# Editing an antibody Fv against a MoaD/ThiS family protein

The target is a MoaD/ThiS family protein from Thermaerobacter.

Target sequence: MQFRVRLGPDLARAAGVPVAVVEAPIETTVEQILLRLGEDYPALREALSTALLVAGGRVLGRREVVPAGVDLALLQPMAGGQGGG

Starting heavy (HC) and light (LC) variable domains, each numbered sequentially: VH: DVQLQESGPSLVKPSQTLSLTCSVTGDSLRANVWSWIRKFPGNRLEYMGFVTIRGGTDYNPSLKSRISITRDTSKNQYYLDLNSVTTEDTATYYCANTTDGYWGQGTLVTVSA VL: DIVLTQSPATLSVTPGNSVSLSCRASQSVDEYLHWYQQKSHESPRLLIKYTDELESGIPSRFSGSGSGTDFTLSINSVETEDFGMYFCQQSESLPLTFGGGTKLEIK

Predicted complex (target, then binder):
Amino acid sequence: MQFRVRLGPDLARAAGVPVAVVEAPIETTVEQILLRLGEDYPALREALSTALLVAGGRVLGRREVVPAGVDLALLQPMAGGQGGG
Amino acid sequence: DVQLQESGPSLVKPSQTLSLTCSVTGDSLRANVWSWIRKFPGNRLEYMGFVTIRGGTDYNPSLKSRISITRDTSKNQYYLDLNSVTTEDTATYYCANTTDGYWGQGTLVTVSA
Amino acid sequence: DIVLTQSPATLSVTPGNSVSLSCRASQSVDEYLHWYQQKSHESPRLLIKYTDELESGIPSRFSGSGSGTDFTLSINSVETEDFGMYFCQQSESLPLTFGGGTKLEIK
């Protein structure tokens, strides 16, 4: 299954695309999606440790299964943005 | 440094499938996506799509279901298939990573009877 | 699709003079506007990314400016090796799109 994730401004700049795509099974957790994003988008790896996956305006927990068929966004927390792009 | 090289036929007949290979060599640690871009006669550039290492794709809607971009990570190769070509698909085809500015040399593909 | 309109289509200049090339977007692309040079029989060469970030190895006579919908590539004291095609490209939304190009030729 292909997940399409709109990237927040700093992440889009680091990735070089406004939307990241990642292949993963149905019933994949947030943690697993973030791992696959770091494998497919190496420039995001540093930022992914603090990144938040949002679905329908709600921040998903790391062990939560990512819902299918909803808009996804990946954002960086506002405070303490140090290092990595 | 990363180097990209396109290979494939230079002449394709209308209604056939245009198939190209991009071979990637060198250090690609910064590369996120691998794209196909074409340049028509008259200098118009068109983004065709990209593929990720794990097989995620994005395609230009202008190409609809005619395009397929795939990869073979064991060979460090990416592929373009463009189905049902017409003379309007005559162009120079580039494989590229536009984020980091890596482009192949380009290969001219002519679609002609 | 975001349309990028470049002007002028052709710009003739005497080496040593300065020029500005325009790229206008049909909607805001924020800072996600990039500039390429392409000489005859060569691949595109990235000059500037994100409006004003000069790529490594690109001469400092090249600079970029603008925001939103209006962007400019400036070449201070054009040299003979600068002639060729110049394209802008946006990465704010998919599909990625390119401008129609400006041909810079020696007067």

Nothing here was measured: all structures and effects on binding are computed predictions.

## 1. LC Ser91

Aspartate in place of LC Ser91, in CDR-L3, is predicted to weaken binding. The serine only grazes target Pro18, and the mutant cannot be positioned reliably on the target. A charge may be unwelcome beside this nonpolar ring. The starting sequence remains the working design.

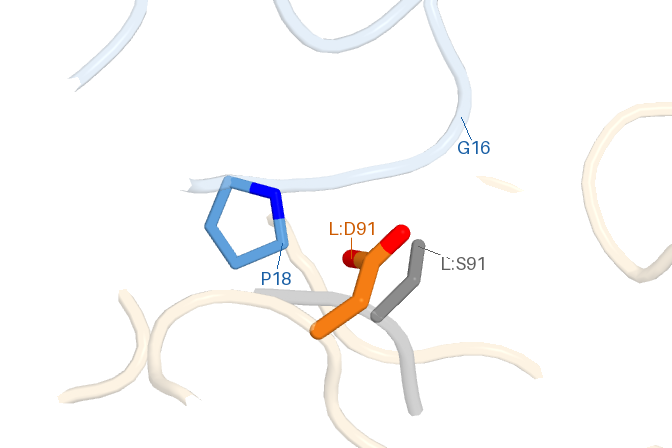
Aspartate in place of LC Ser91 near target Gly16 and Pro18, with the old side chain gray, the new one orange and target residues blue. Throughout, dashed lines are the polar contacts of just the one model drawn; the description keeps to bonds found in a majority of the models.

## 2. LC Tyr32

Phenylalanine in place of LC Tyr32, in CDR-L1, is predicted to strengthen binding. Tyrosine skims Pro9 and Ala12 on a target helix, whereas phenylalanine rests against both. Without the hydroxyl, the ring probably fits these nonpolar residues better. This mutant becomes the working design.

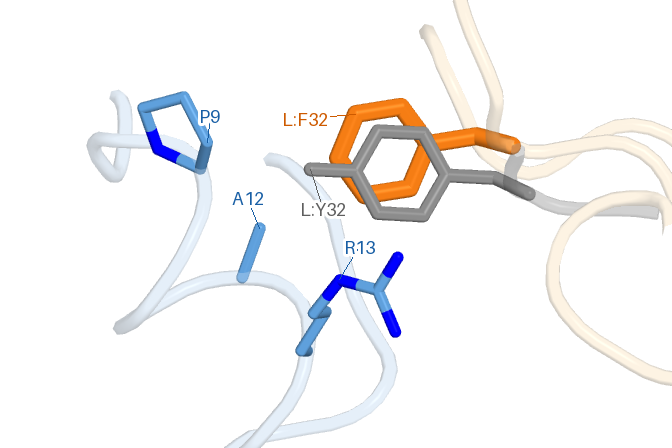
Phenylalanine in place of LC Tyr32, beside target Pro9, Ala12 and Arg13.

## 3. HC Val33

With proline in place of HC Val33, in CDR-H1, predicted binding strengthens. Valine lies against target Val17 and Tyr41; proline keeps only Val17. Next door, HC Asn32 trades hydrogen bonds to the backbone of target Ala14 and Ala15 for one to the backbone of Asp40. HC Arg54 gains a salt bridge to target Asp40, and HC Thr57 a hydrogen bond to target Gln2. Proline's constrained backbone may favor this arrangement, and the edit is kept.

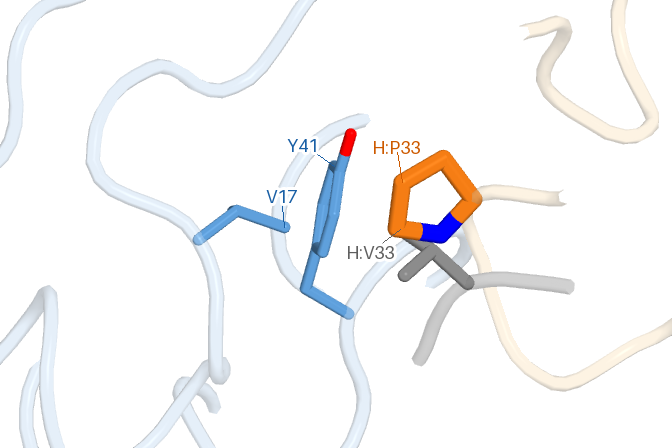
Proline in place of HC Val33, with target Val17 and Tyr41.

## 4. LC Phe32

Tyrosine in place of LC Phe32 is predicted to weaken binding sharply. Close contact with target Pro9, Ala12 and Arg13 dwindles to a light touch on the first two, and both HC Asn32 and HC Arg54 lose bonds to target Asp40. This reversal supports the inference that the helix prefers a ring without a hydroxyl. Phenylalanine stays.

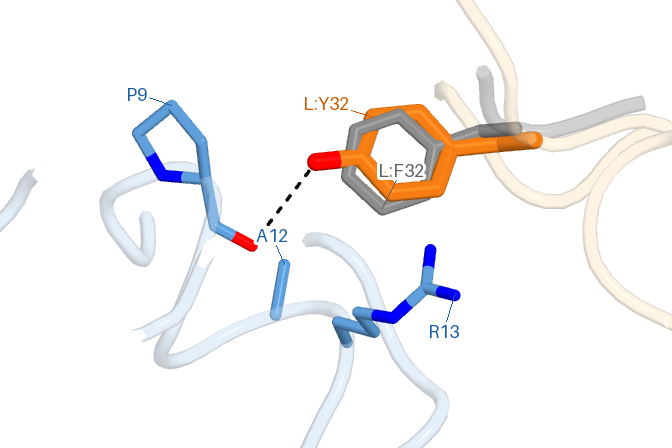
Tyrosine in place of LC Phe32, next to target Pro9, Ala12 and Arg13.

## 5. HC Asn32

A large predicted weakening follows from glutamate in place of HC Asn32, in CDR-H1. Asparagine hydrogen-bonds to the backbone of target Asp40 and leans on Tyr41, while glutamate merely brushes Asp40 and Pro42. A carboxylate has no hydrogen to donate and is probably repelled by this acidic helix. The edit is dropped.

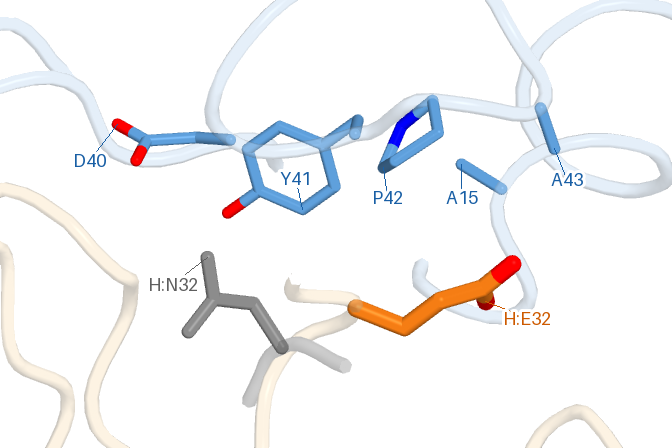
Glutamate in place of HC Asn32, among target Ala15, Asp40, Tyr41, Pro42 and Ala43.

## 6. HC Thr52

Arginine in place of HC Thr52, in CDR-H2, is predicted to weaken binding greatly. Threonine has only glancing contact with target Val21 and Tyr41. Arginine lies against target Asp40 and Tyr41, hydrogen-bonds to both and forms a salt bridge with Asp40, while HC Asn32 loses contact with Tyr41. The richer contacts do not explain the result, though burying a long, charged side chain may be costly. Threonine stays.

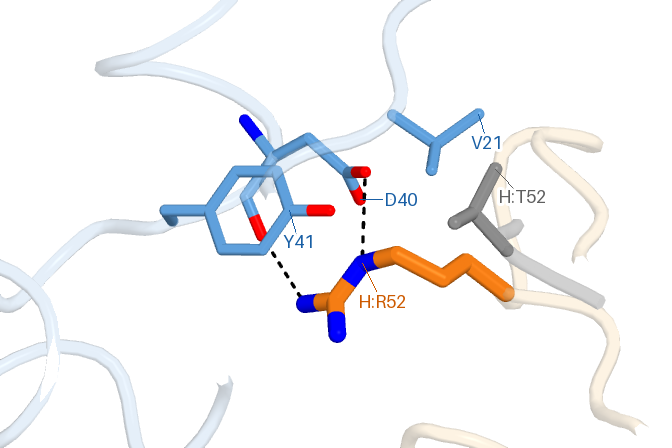
Arginine in place of HC Thr52, with target Val21, Asp40 and Tyr41.

## 7. HC Asp58

Tyrosine in place of HC Asp58, in CDR-H2, leaves predicted binding much weaker. Aspartate forms a salt bridge with Arg4 on a target strand. The ring still lies against that arginine, but apparently cannot make up for the lost charge pair. The working design is unchanged.

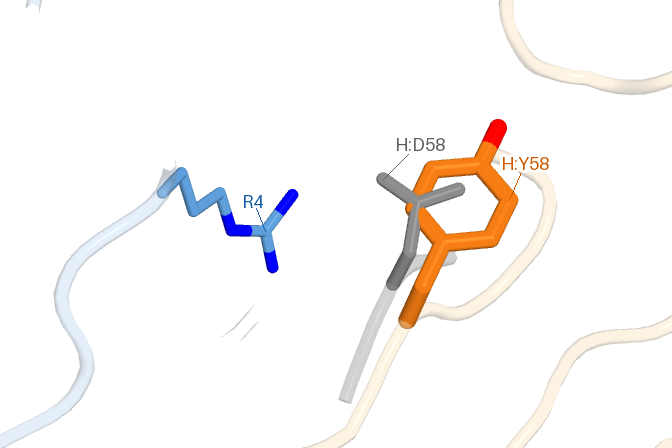
Tyrosine in place of HC Asp58, facing target Arg4.

## 8. HC Thr99

Lysine in place of HC Thr99, in CDR-H3, is predicted to strengthen binding. Both residues sit against Gly16 in a target loop, although lysine gives up threonine's hydrogen bond to its backbone. Elsewhere, HC Thr52 gains a hydrogen bond to target Asp40. HC Arg54 exchanges its salt bridge to Asp40 for a backbone hydrogen bond and no longer sits close to the like-charged target Arg36. The benefit may therefore be indirect. This mutant is the new working design.

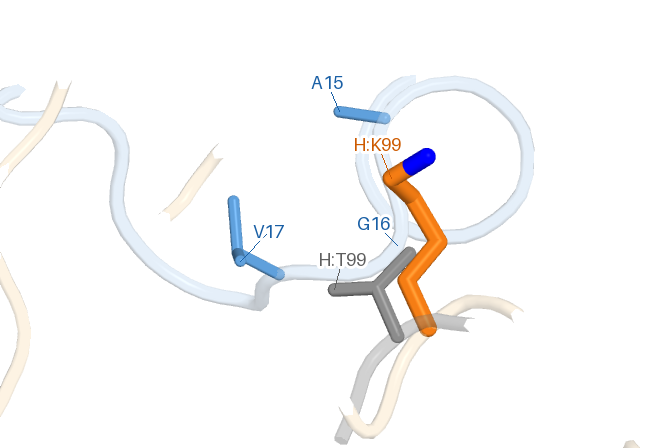
Lysine in place of HC Thr99, alongside target Ala15, Gly16 and Val17.

## 9. HC Gly56

Predicted binding weakens substantially with valine in place of HC Gly56, in CDR-H2. Valine firms up glycine's faint contacts with target Val21 and Glu23, but HC Gly55 and HC Thr57 lose their backbone hydrogen bonds to target Gln2. The loop probably needs glycine's small size or flexibility to lie along these strands, so glycine stays.

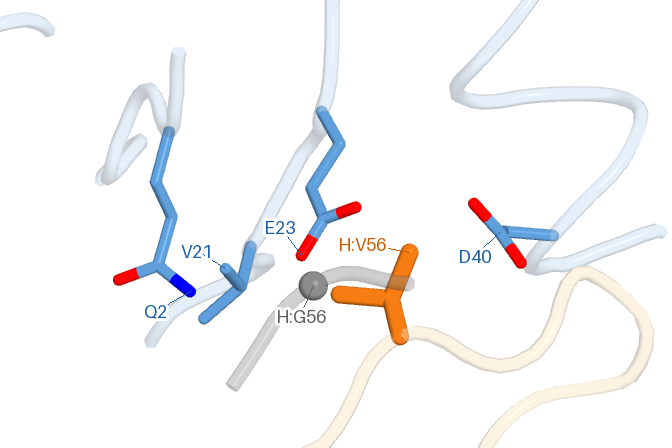
Valine in place of HC Gly56, near target Gln2, Val21, Glu23 and Asp40.

## 10. LC Tyr50

Phenylalanine in place of LC Tyr50, in CDR-L2, makes little difference to predicted binding. Either ring rests against target Arg13, but only tyrosine hydrogen-bonds to its backbone. That bond seems to add little, and the working design keeps tyrosine.

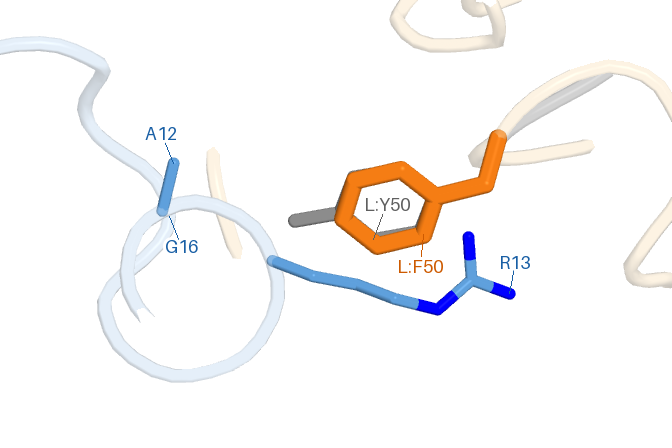
Phenylalanine in place of LC Tyr50, by target Ala12, Arg13 and Gly16.

## 11. HC Asp58

Glutamine in place of HC Asp58 is predicted to weaken binding considerably. The salt bridge with target Arg4 becomes a hydrogen bond, and HC Thr57 shifts its backbone bond from target Gln2 to Arg4. As with tyrosine, a neutral partner appears insufficient for this arginine. The edit is discarded.

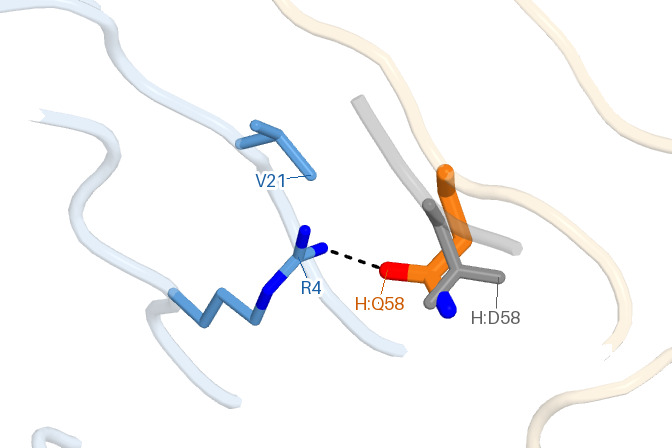
Glutamine in place of HC Asp58, with target Arg4 and Val21.

## 12. HC Pro33

For aspartate in place of HC Pro33, the prediction is far weaker binding. Proline nestles against target Val17, whereas the mutant yields no dependable model of the complex. Putting a charge by a hydrophobic residue while freeing the loop's backbone plausibly accounts for this. Proline stays.

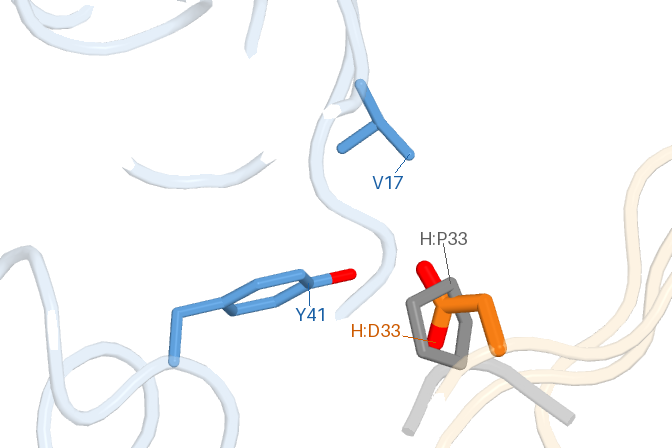
Aspartate in place of HC Pro33, near target Val17 and Tyr41.

## 13. LC Glu92

Aspartate in place of LC Glu92, in CDR-L3, leaves predicted binding about level. Both acids only skim target Pro18, so shortening the side chain presumably costs little and gains little. The working design retains glutamate.

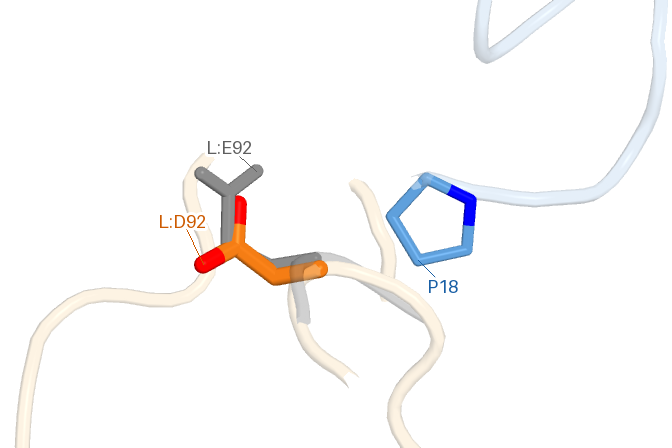
Aspartate in place of LC Glu92, beside target Pro18.

## 14. HC Asp58

Tryptophan in place of HC Asp58 is predicted to weaken binding severely. The salt bridge disappears, and the bulky ring makes only marginal contact with target Arg4 and Val21. The aromatic and amide replacements all lack the negative charge, which is the likeliest common cause. Aspartate stays.

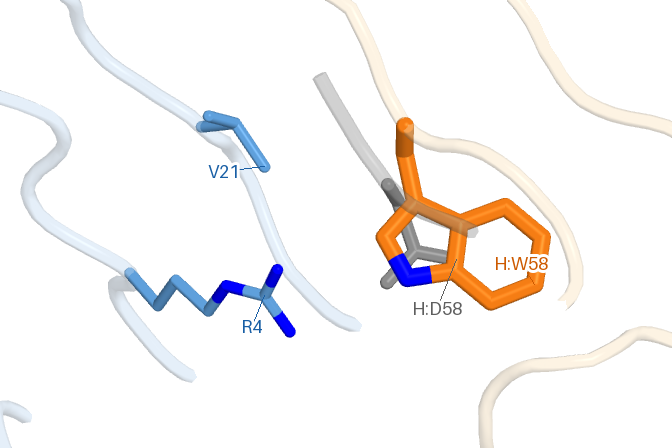
Tryptophan in place of HC Asp58, next to target Arg4 and Val21.

## 15. LC Glu53

With tyrosine in place of LC Glu53, in CDR-L2, predicted binding is essentially unchanged. Glutamate forms a salt bridge with target Arg13, while tyrosine finds no consistent partner. This bridge may be expendable because LC Glu31 also pairs with Arg13. The edit is not adopted.

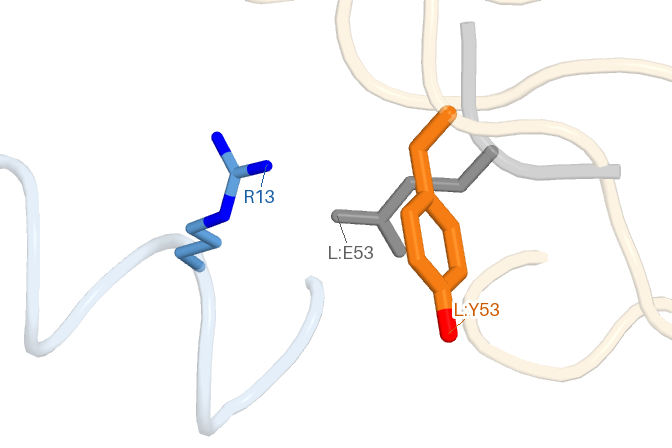
Tyrosine in place of LC Glu53, near target Arg13.

## 16. HC Asn32

Aspartate in place of HC Asn32 is predicted to weaken binding. The hydrogen bond to the backbone of target Asp40 gives way to slight contact with Asp40 and Pro42. Because aspartate matches asparagine in size, this result and the glutamate one point to charge and the missing donor more than to length. Asparagine stays.

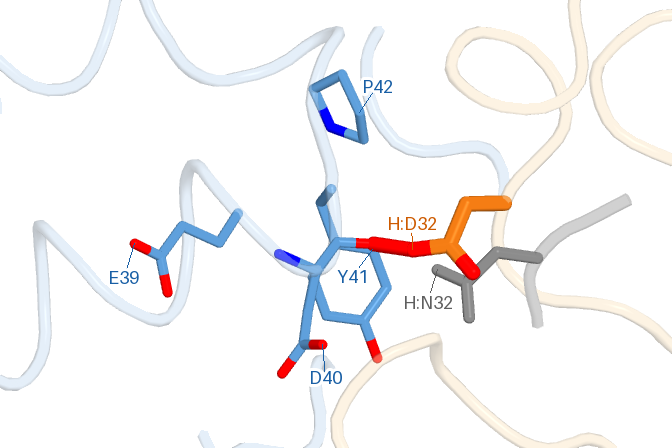
Aspartate in place of HC Asn32, with target Glu39, Asp40, Tyr41 and Pro42.

## The resulting design

The best design is mutant 8, carrying phenylalanine in place of LC Tyr32, proline in place of HC Val33 and lysine in place of HC Thr99. It is predicted to bind far more strongly than the start, with moderate confidence in the modelled interface.

Final sequence: VH: DVQLQESGPSLVKPSQTLSLTCSVTGDSLRANPWSWIRKFPGNRLEYMGFVTIRGGTDYNPSLKSRISITRDTSKNQYYLDLNSVTTEDTATYYCANTKDGYWGQGTLVTVSA VL: DIVLTQSPATLSVTPGNSVSLSCRASQSVDEFLHWYQQKSHESPRLLIKYTDELESGIPSRFSGSGSGTDFTLSINSVETEDFGMYFCQQSESLPLTFGGGTKLEIK

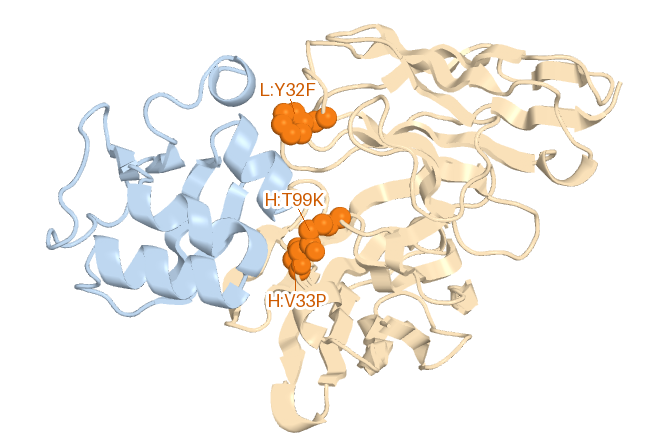
The final complex, with the target pale blue, the binder pale orange and side chains that differ from the start as orange spheres.

## What this target wants

The predictions favor nonpolar side chains on the target's nonpolar patches: phenylalanine at LC 32 against Pro9, Ala12 and Arg13, and proline at HC 33 against Val17. Lysine is preferred over threonine at HC 99, beside target Gly16.

Among polar contacts, they favor aspartate at HC 58 for target Arg4 and a neutral hydrogen-bond donor, asparagine, at HC 32 for the backbone of target Asp40. Small residues suit CDR-H2, with HC Thr52 meeting target Asp40 and HC Gly56 letting its neighbors reach target Gln2.

HC Phe50 on target Val21, HC Arg54 on target Glu39, LC Glu31 on target Arg13 and LC Leu94 on target Pro18 and Val19 also form the modelled interface, but go untested. LC 50, 53 and 92 tolerate the edits tried.

The predictions argue against acids at HC 32, HC 33 and LC 91, tyrosine at LC 32, added bulk at HC 52 or HC 56, and loss of the charge at HC 58, even when a replacement brings new contacts.